Residue by Residue: A Nanobody on a YgiT-Type Zinc Finger Protein

Picture a glutamate on a helix of the target, with oily residues beside it and more acid in the loop beyond. It is the most distinctive feature of this site, because a binder has to satisfy its charge and still find grease to rest on. The target was a YgiT-type zinc finger protein from Planctomycetota, and the sequence used may be one domain of it.

Target sequence: MAEEITQQNTECCTGGHSEHLCYLISQGFHLSDEQEFIILIEDAEYRCDHCGRHAKSDANLCVPMRL

The binder was a nanobody, a single antibody domain that makes most of its contacts through three loops, CDR1, CDR2 and CDR3.

Starting nanobody: QVQLQESGGGLVQAGGSLRLSCAASGIINGRRVYAWYRQTPGKQRERIAIIFSSGMTLYVDSVKGRFTISRDDAKNTMYLQMNSLIPEDTAVYYCNLYLINPDSTPEFWGRGTQVTVSS

In silico complex, binder last:
């Protein structure tokens, strides 16, 4: 796979970053709350045009684009 | 980097059993969350079973009590034991893997294996 998204991609374009995957990963949510994190990313319907992360909801992405 | 390969699919009579395997190869770093998905013609792919890094499992209602997901981390392999098969279980079965690392959560898919249950 291509290069992973770096720590610098924790910035949120909208300023509403508490729900965004880039912020959640920066805080370790994916490690501390694995089951809840998987719910956010499984069966993804959106990707972030900024960092490339996939999410089920556009609310969890800085620059959501429908897949 | 990581490749997933399903095996064990095929044709089986209703009431029969199959065991699917998903072998992971390549560099496997991090916690592993495996899942089995299936897709029938004309329908969207659905996750039918998942096993988290803790070993906890979840199933959709349609397979509970009949299917069992398991894993052998030493062999980099996940399994799906499928019992009491019915024609409605006919589908392409895909294995899915998330690797959970401090800085990334990459996702991988297998190519799928056909399971056909005849009446």
């Amino acid at each position: 796979m291509a290069e992973e998204i770096t720590q610098q991609n924790t910035e949120c374009c909208t300023g509403g970053h508490s729900e965004h995957l880039c912020y959640l990963i920066s805080q370790g949510f994916h490690l501390s709350d694995e089951q809840e994190f998987i719910i956010l990313i499984e069966d993804a319907e959106y990707r972030c045009d900024h960092c490339g992360r996939h999410a089920k909801s556009d609310a969890n992405l800085c620059v959501p684009m429908r897949l | 980097q990581v490749q997933l390969q399903e095996s064990g699919g095929g044709l089986v009579q209703a009431g029969g059993s199959l065991r699917l395997s998903c072998a992971a190869s390549g560099i496997i770093n991090g916690r592993r969350v495996y899942a089995w998905y299936r897709q029938t013609p004309g329908k969207q792919r659905e996750r039918i079973a998942i096993i988290f890094s803790s070993g906890m499992t979840l199933y959709v209602d349609s397979v509970k009590g009949r299917f069992t997901i398991s894993r052998d981390d030493a062999k980099n392999t996940m399994y799906l034991q499928m019992n009491s098969l019915i024609p409605e279980d006919t589908a392409v079965y895909y294995c899915n893997l998330y690797l959970i690392n401090p800085d990334s959560t990459p996702e991988f898919w297998g190519r799928g294996t056909q399971v056909t249950v005849s009446s």

Numbering simply runs along each chain, not by an antibody scheme. Every complex here was modeled, and every statement about binding is a prediction drawn from those models, not a laboratory measurement.

The glutamate is Glu34 of the target. In the starting model, the nanobody's Ser53, in CDR2, hydrogen-bonded to it through both backbone and side chain, and Val33 in CDR1 rested on it and on the target's Ile38. Around that center, binder Phe52 and Met56 covered target Gln35, binder Tyr98 sat on target Ile38 and Ile41, and the tip of CDR3 met target His30. At the edge, two framework residues of the binder faced acids: Arg47 formed a salt bridge with Glu42, and Tyr37 hydrogen-bonded to Asp43. Each step below was compared with the current lead, which at first was this starting design.

1. The first step was the mutation Phe52Thr, in CDR2. Phenylalanine had laid its ring against the target's Gln35 and Ile38. The variant was predicted to bind much more weakly, so the lead stayed as it was. The model did not settle on a reliable arrangement, so no new contacts can be read. A likely reason is that threonine is too small to cover what the ring had covered.

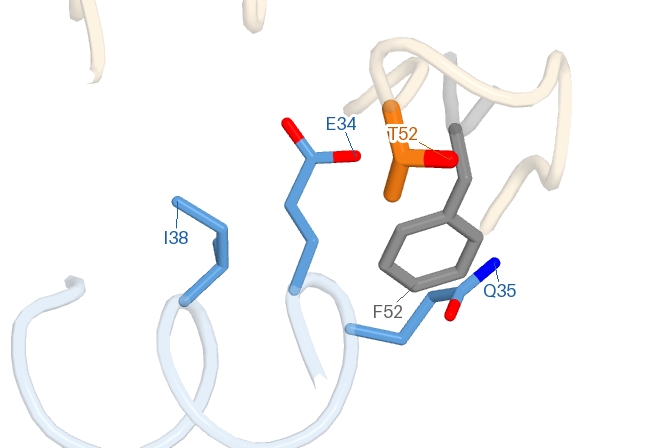
Close-up of Phe52Thr, with the old side chain in gray, the new one in orange and the target's Glu34, Gln35 and Ile38 in blue. Throughout, dashed lines are the polar contacts of just the one model drawn; the text goes by what most predictions agree on, which may be fewer bonds.

2. Step two combined three mutations: Phe52Tyr, Ile100His and Phe108Val. Phe52 touched Gln35 and Ile38 as before, Ile100 in CDR3 rested on the target's His30, and Phe108, also in CDR3, had no steady contact with the target. Together they were expected to hurt binding badly, and none was kept. Again the modeled placement was too uncertain to interpret. With three changes made at once, the loss cannot be pinned on any one of them.

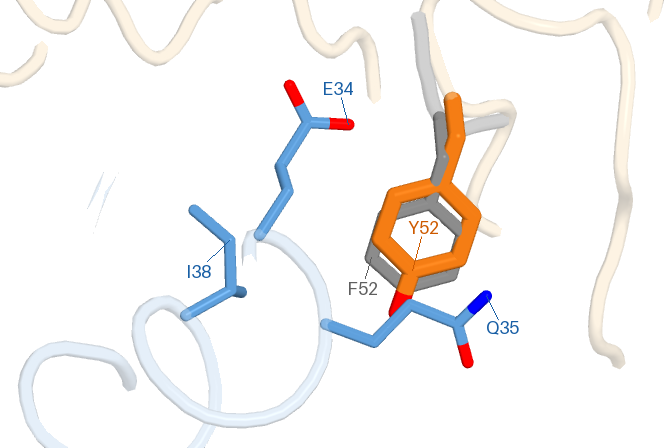
Close-up of Phe52Tyr, the variant laid onto the earlier design's pose, with the target's Glu34, Gln35 and Ile38.

3. Next came Arg31Tyr, in CDR1. The arginine had lain along the target's Leu31 and hydrogen-bonded, through its side chain, to that residue's backbone. Predicted binding was weaker, and arginine stayed. The model gave no dependable view of the tyrosine's contacts. One plausible factor is the loss of arginine's positive charge on a surface that carries several acids.

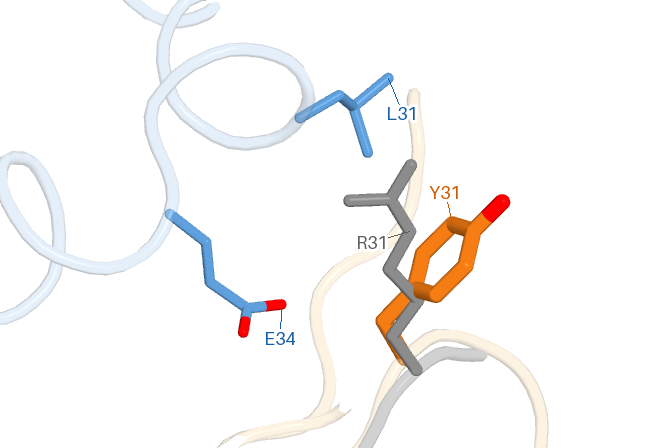
Close-up of Arg31Tyr, the variant laid onto the earlier design's pose, with the target's Leu31 and Glu34.

4. Step four returned to position 52 with Phe52Asp, putting a short acid where the ring had covered Gln35 and Ile38. This variant, too, was predicted to bind more weakly than the current lead, and it was dropped. Its contacts could not be read with confidence. Aspartate offers neither the size nor the greasiness of phenylalanine, which probably suits a neighbor like Ile38 poorly.

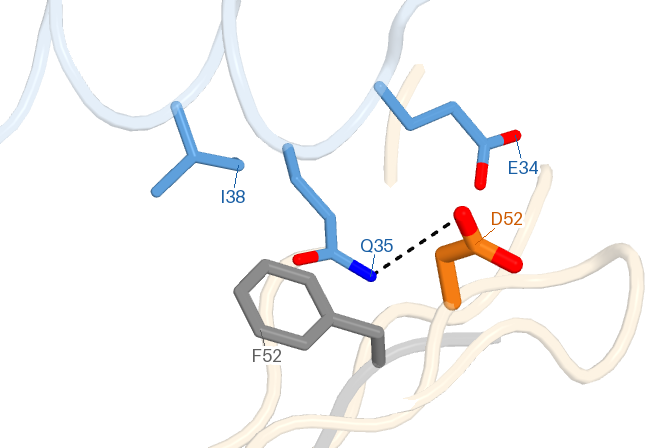
Close-up of Phe52Asp, with the target's Glu34, Gln35 and Ile38.

5. The fifth step was Leu58Glu, at the far end of CDR2, where the leucine had no steady contact with the target. Here the prediction was stronger binding, and Glu58 was carried forward in a new current lead. The glutamate made no steady contact either. The modeled contacts therefore do not explain the gain.

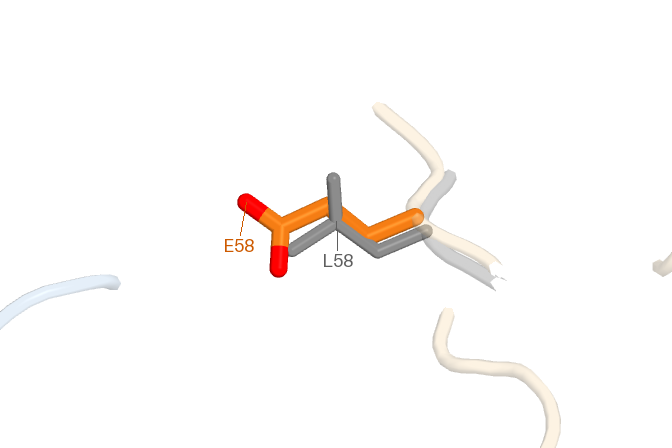
Close-up of Leu58Glu, where no target residue is close enough to be drawn.

6. Step six moved to CDR3 with Thr105Ser. The threonine had nestled between the target's His30 and Phe37. Serine was expected to hurt, and the lead did not change. The new side chain still met Phe37 but no longer His30, while the backbone of the binder's Asp103 picked up a hydrogen bond to the target's Arg53. That extra bond did not make up the difference. Serine lacks threonine's methyl group, so there was probably less surface to bury.

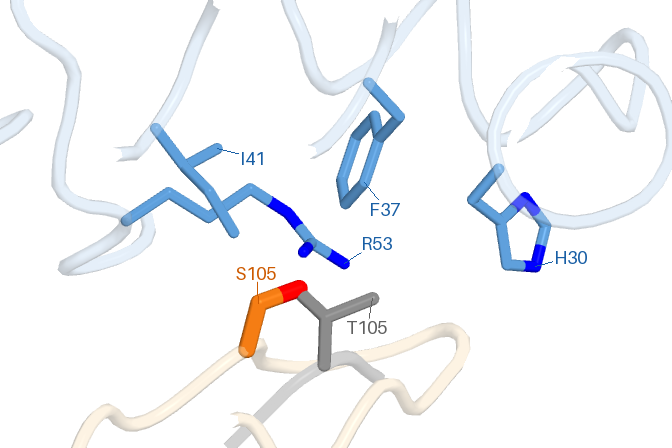
Close-up of Thr105Ser, with the target's His30, Phe37, Ile41 and Arg53.

7. The same position came up again as Thr105Val, starting from the same threonine and its contacts with His30 and Phe37. The valine variant was predicted to bind more tightly, and Val105 joined Glu58 in the current lead. It kept both neighbors and reached the target's Ile41 as well. Trading a hydroxyl for a methyl group makes the side chain greasier, which likely suits Phe37 and Ile41.

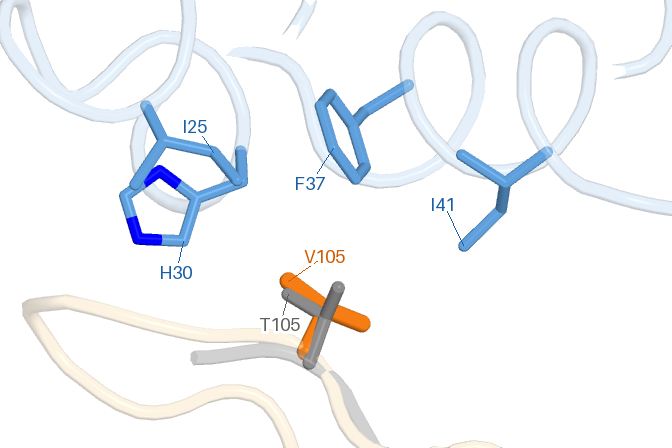
Close-up of Thr105Val, with the target's Ile25, His30, Phe37 and Ile41.

8. Step eight was Tyr98Asn, in CDR3. The tyrosine had rested on the target's Ile38 and Ile41. Predicted binding was weaker, so tyrosine remained. Asparagine still touched both isoleucines, and contacts even appeared elsewhere: binder Tyr37 and Arg45 both engaged target Asp43, the arginine through a salt bridge, and Val105 reached Ile25. More contacts did not mean a better prediction. Asparagine is smaller and more polar than tyrosine, and probably a poorer cover for two oily residues.

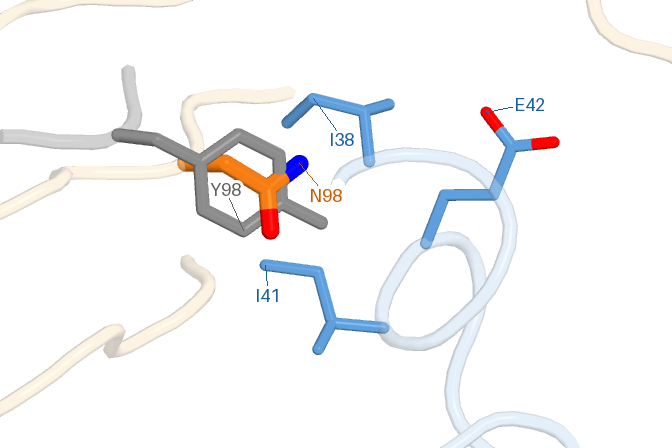
Close-up of Tyr98Asn, with the target's Ile38, Ile41 and Glu42.

9. Then came Tyr98Val, replacing the same ring over Ile38 and Ile41 with a small, greasy side chain. The expected result was a large loss, and the current lead stood. Valine kept hold of both isoleucines. Nearby, Ile100 gained contact with Glu34, while Val105 exchanged Ile41 for Ile25. Greasiness alone was evidently not enough here, and the missing aromatic bulk is the likeliest reason.

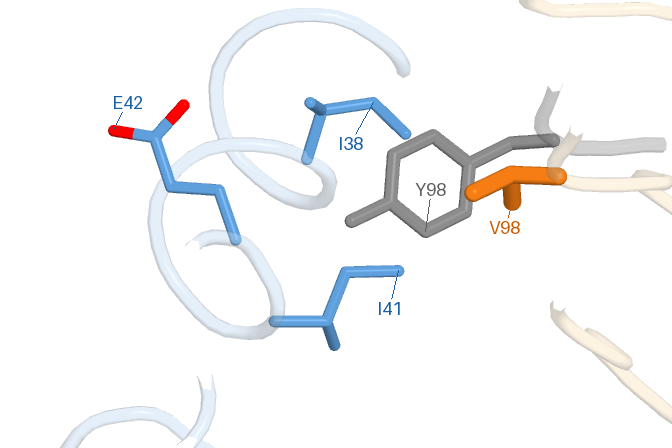
Close-up of Tyr98Val, with the target's Ile38, Ile41 and Glu42.

10. Step ten turned to the glutamate's main partner with Ser53Phe. The serine had held Glu34 with two hydrogen bonds, one from its backbone and one from its side chain. The phenylalanine variant was predicted to bind more weakly and was set aside. The backbone bond survived, the side-chain bond was gone, and Val33 lost its contact with Ile38. Phenylalanine has no group that can hydrogen-bond to the acid, and its bulk may have crowded the neighborhood.

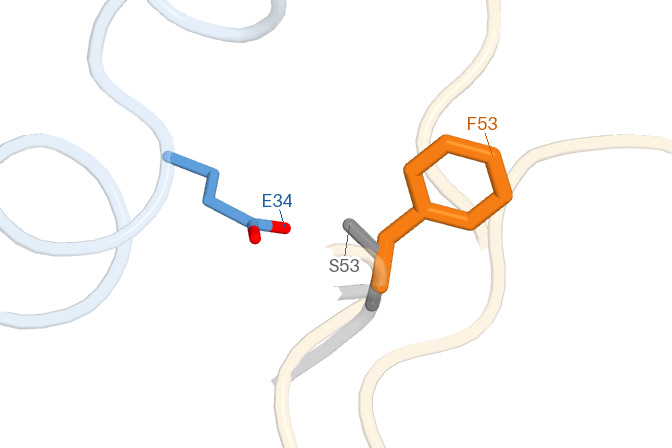
Close-up of Ser53Phe, with the target's Glu34.

11. Asp103Arg, in CDR3, was a full reversal of charge. In the current lead, Asp103 met the target's Arg53 through a backbone hydrogen bond. Predicted binding hardly moved, and aspartate was retained. The arginine made the same backbone bond. Since this contact does not depend on the side chain, it is reasonable that the swap mattered little.

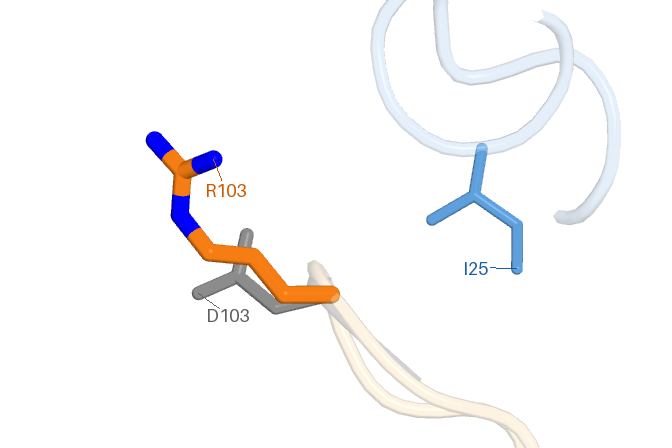
Close-up of Asp103Arg, with the target's Ile25.

12. Step twelve tried Tyr98Ser, once more removing the ring from Ile38 and Ile41. A much weaker complex was predicted, and the lead kept its tyrosine. Serine only grazed the two isoleucines, and Val105 let go of Ile41. Two contacts were gained, Arg31 with the backbone of His30 and Ile100 with Glu34, but they did not offset the loss. Serine is probably too small and too polar to replace the ring.

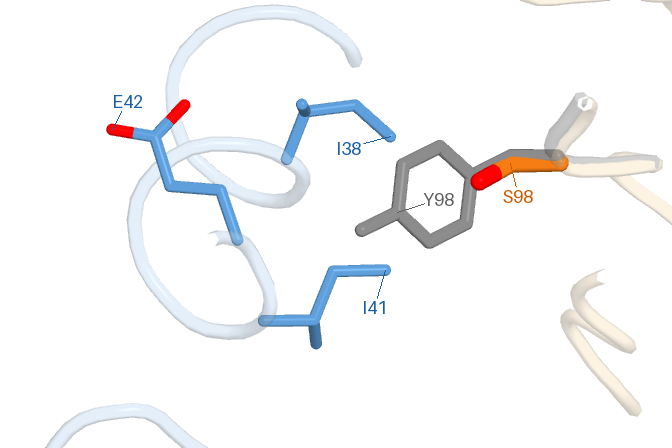
Close-up of Tyr98Ser, with the target's Ile38, Ile41 and Glu42.

13. Step thirteen changed three CDR3 residues together: Asn101Tyr, Pro102Lys and Ser104Leu. Asn101 and Pro102 had each hydrogen-bonded to His30 through the backbone, and Ser104 had brushed lightly against Ile25 and His30. The combination was predicted to bind about as well as the current lead, and it was not adopted. Both backbone bonds persisted, and Leu104 made only light contact with Ile25. Ile100 lost His30, and Val105 lost Ile41. The surviving backbone bonds may explain why so much side-chain change cost so little, though opposing effects could also have canceled.

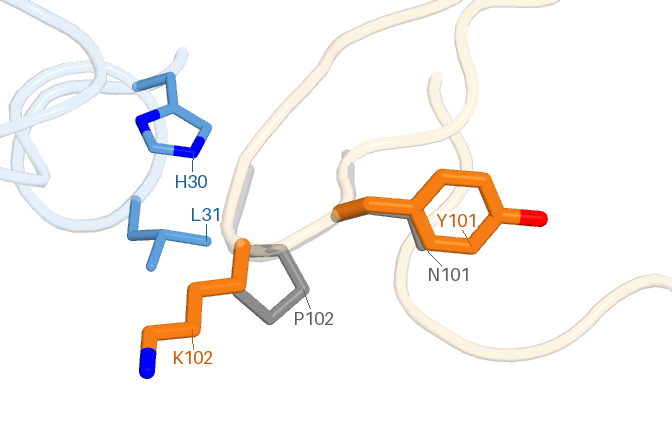
Close-up of Pro102Lys and Asn101Tyr, with the target's His30 and Leu31.

14. Next was Ser53Glu, placing an acid where serine had made its two hydrogen bonds to Glu34. It was expected to hurt a great deal, and serine stayed. The new side chain had only a glancing contact with Glu34, both hydrogen bonds were missing, and Val33 no longer touched that residue, although Ile100 now did. Glutamate is larger than serine and carries the same charge as its neighbor, and either could have pushed the two apart.

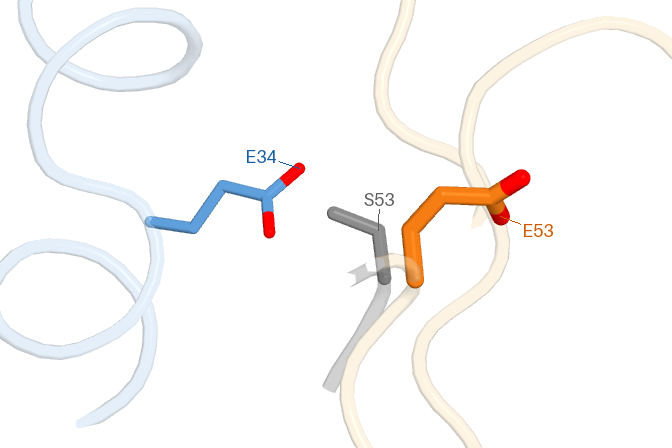
Close-up of Ser53Glu, with the target's Glu34.

15. Ser53Lys offered the opposite charge at the same spot, again in place of serine's paired bonds to Glu34. Predicted binding was far weaker, and the lead was unchanged. Lysine did no more than skim Glu34. Ile100 gained contact with that glutamate, and Val33 lost Ile38. A favorable charge did not rescue the position, so the size of the side chain is the more likely problem.

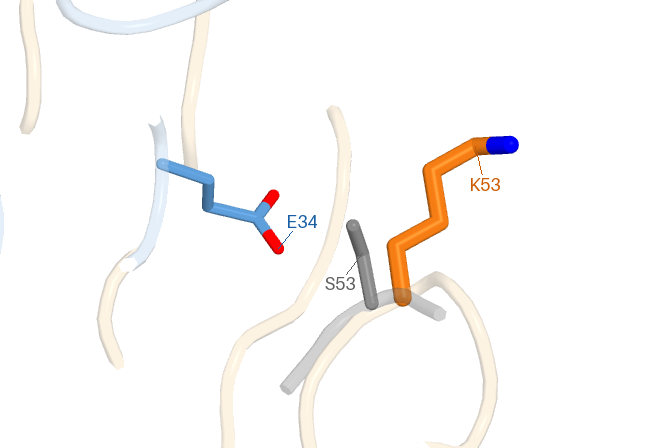
Close-up of Ser53Lys, with the target's Glu34.

16. Step sixteen revisited CDR2 with Phe52His, where the phenylalanine still covered Gln35 and Ile38. No real change in binding was predicted, and phenylalanine was kept. Histidine stayed against Gln35 but gave up Ile38, while Ile100 gained Glu34. Histidine is also a flat aromatic ring, which may be why it was tolerated.

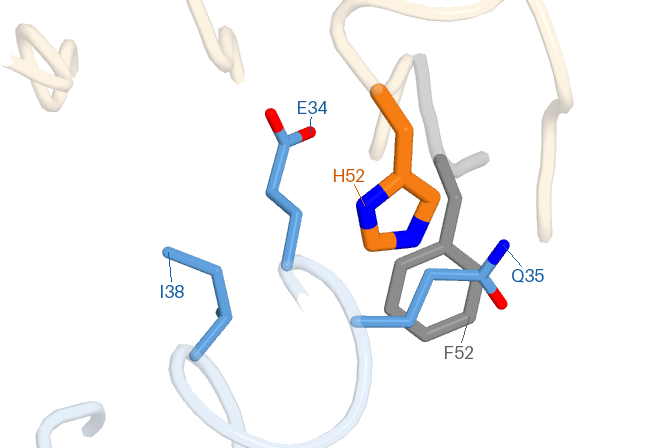
Close-up of Phe52His, with the target's Glu34, Gln35 and Ile38.

17. Step seventeen joined Phe52Tyr, Ser104Glu and Pro106Asp. Phe52 had its usual contacts with Gln35 and Ile38, Ser104 brushed Ile25 and His30, and Pro106 had no steady contact. The trio was expected to help, and all three mutations entered the current lead. Tyr52 kept both neighbors, Glu104 formed a salt bridge with the target's Arg53, and Asp106 still touched nothing steadily. Ile100 gained Glu34, while Val33 lost Ile38 and Val105 lost Ile41. The new pairing of opposite charges is an attractive explanation, but the three changes were never separated.

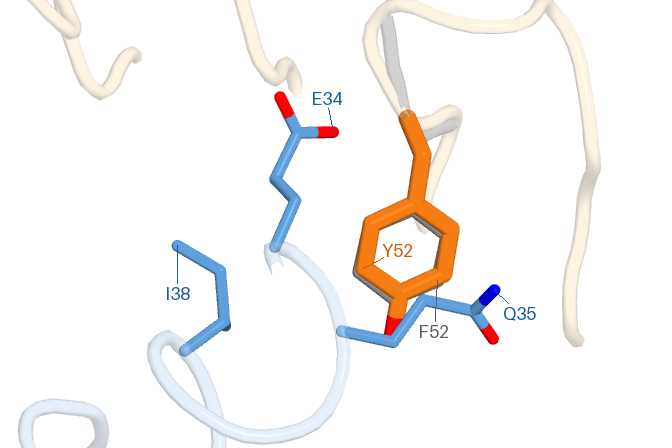
Close-up of Phe52Tyr, with the target's Glu34, Gln35 and Ile38.

18. Step eighteen was Ser53Thr, a modest enlargement of the residue that bonds twice to Glu34. Predicted binding came out level with the current lead, so serine stayed. Threonine preserved both hydrogen bonds, though a salt bridge between the binder's Arg31 and Glu34 disappeared. Threonine keeps serine's hydroxyl and adds only a methyl group, which probably explains the tolerance.

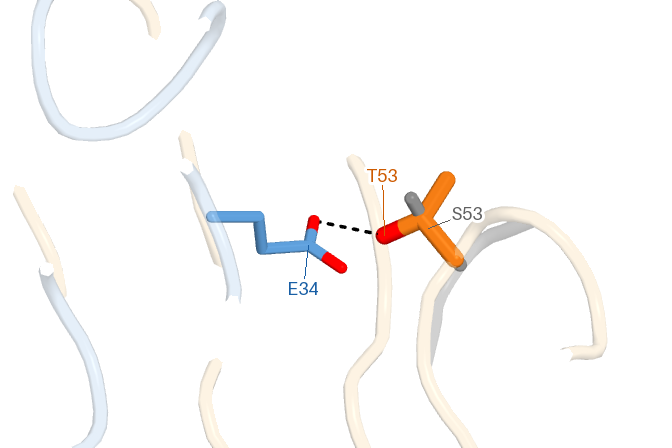
Close-up of Ser53Thr, the old binder laid onto the new pose, with the target's Glu34.

That left the lead from step seventeen as the best design overall. It carried Phe52Tyr, Leu58Glu, Ser104Glu, Thr105Val and Pro106Asp, and was predicted to bind far more tightly than the starting nanobody.

Final nanobody: QVQLQESGGGLVQAGGSLRLSCAASGIINGRRVYAWYRQTPGKQRERIAIIYSSGMTEYVDSVKGRFTISRDDAKNTMYLQMNSLIPEDTAVYYCNLYLINPDEVDEFWGRGTQVTVSS

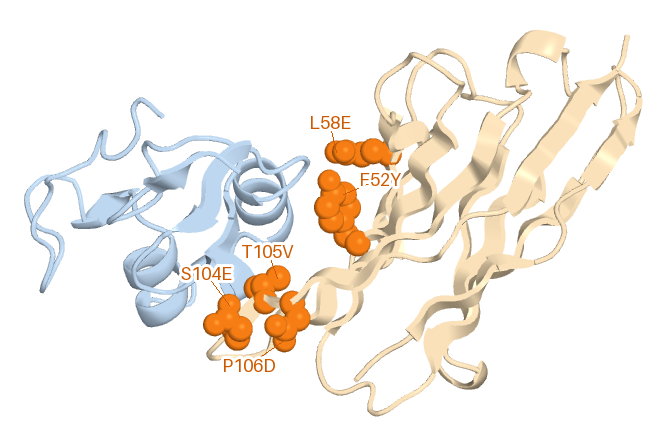
The whole final complex, with the target in pale blue, the binder in pale orange and the side chains that differ from the start as orange spheres.

So what does this target want from a binder? The predictions favor a small, hydroxyl-bearing residue at binder position 53, facing Glu34. Serine and threonine did equally well, while phenylalanine, glutamate and lysine all lost ground, so bulk is best avoided there, even with a helpful charge.

Over Ile38 and Ile41, they favor tyrosine at position 98. Asparagine, valine and serine all fell short, even when the contacts looked intact. Position 52, over Gln35 and Ile38, seems to want an aromatic ring: threonine and aspartate did worse, and histidine held level. Tyrosine appeared once in a losing combination and once in a winning one, so its own effect remains open.

At position 105, near His30 and Phe37, greasy valine was favored over threonine, and threonine over serine. Arginine was preferred to tyrosine at position 31, beside Leu31 and Glu34. An acid at position 104 facing Arg53 looks promising, but its share of the gain is unproven. Glutamate at position 58 was favored for reasons the contacts do not show.

The CDR3 tip held His30 through backbone bonds at positions 101 and 102, and side-chain changes there were tolerated as a group. Val33, Tyr37, Arg47 and Met56 also touched the target in the final model but were never varied, so the cautious choice is to leave them alone.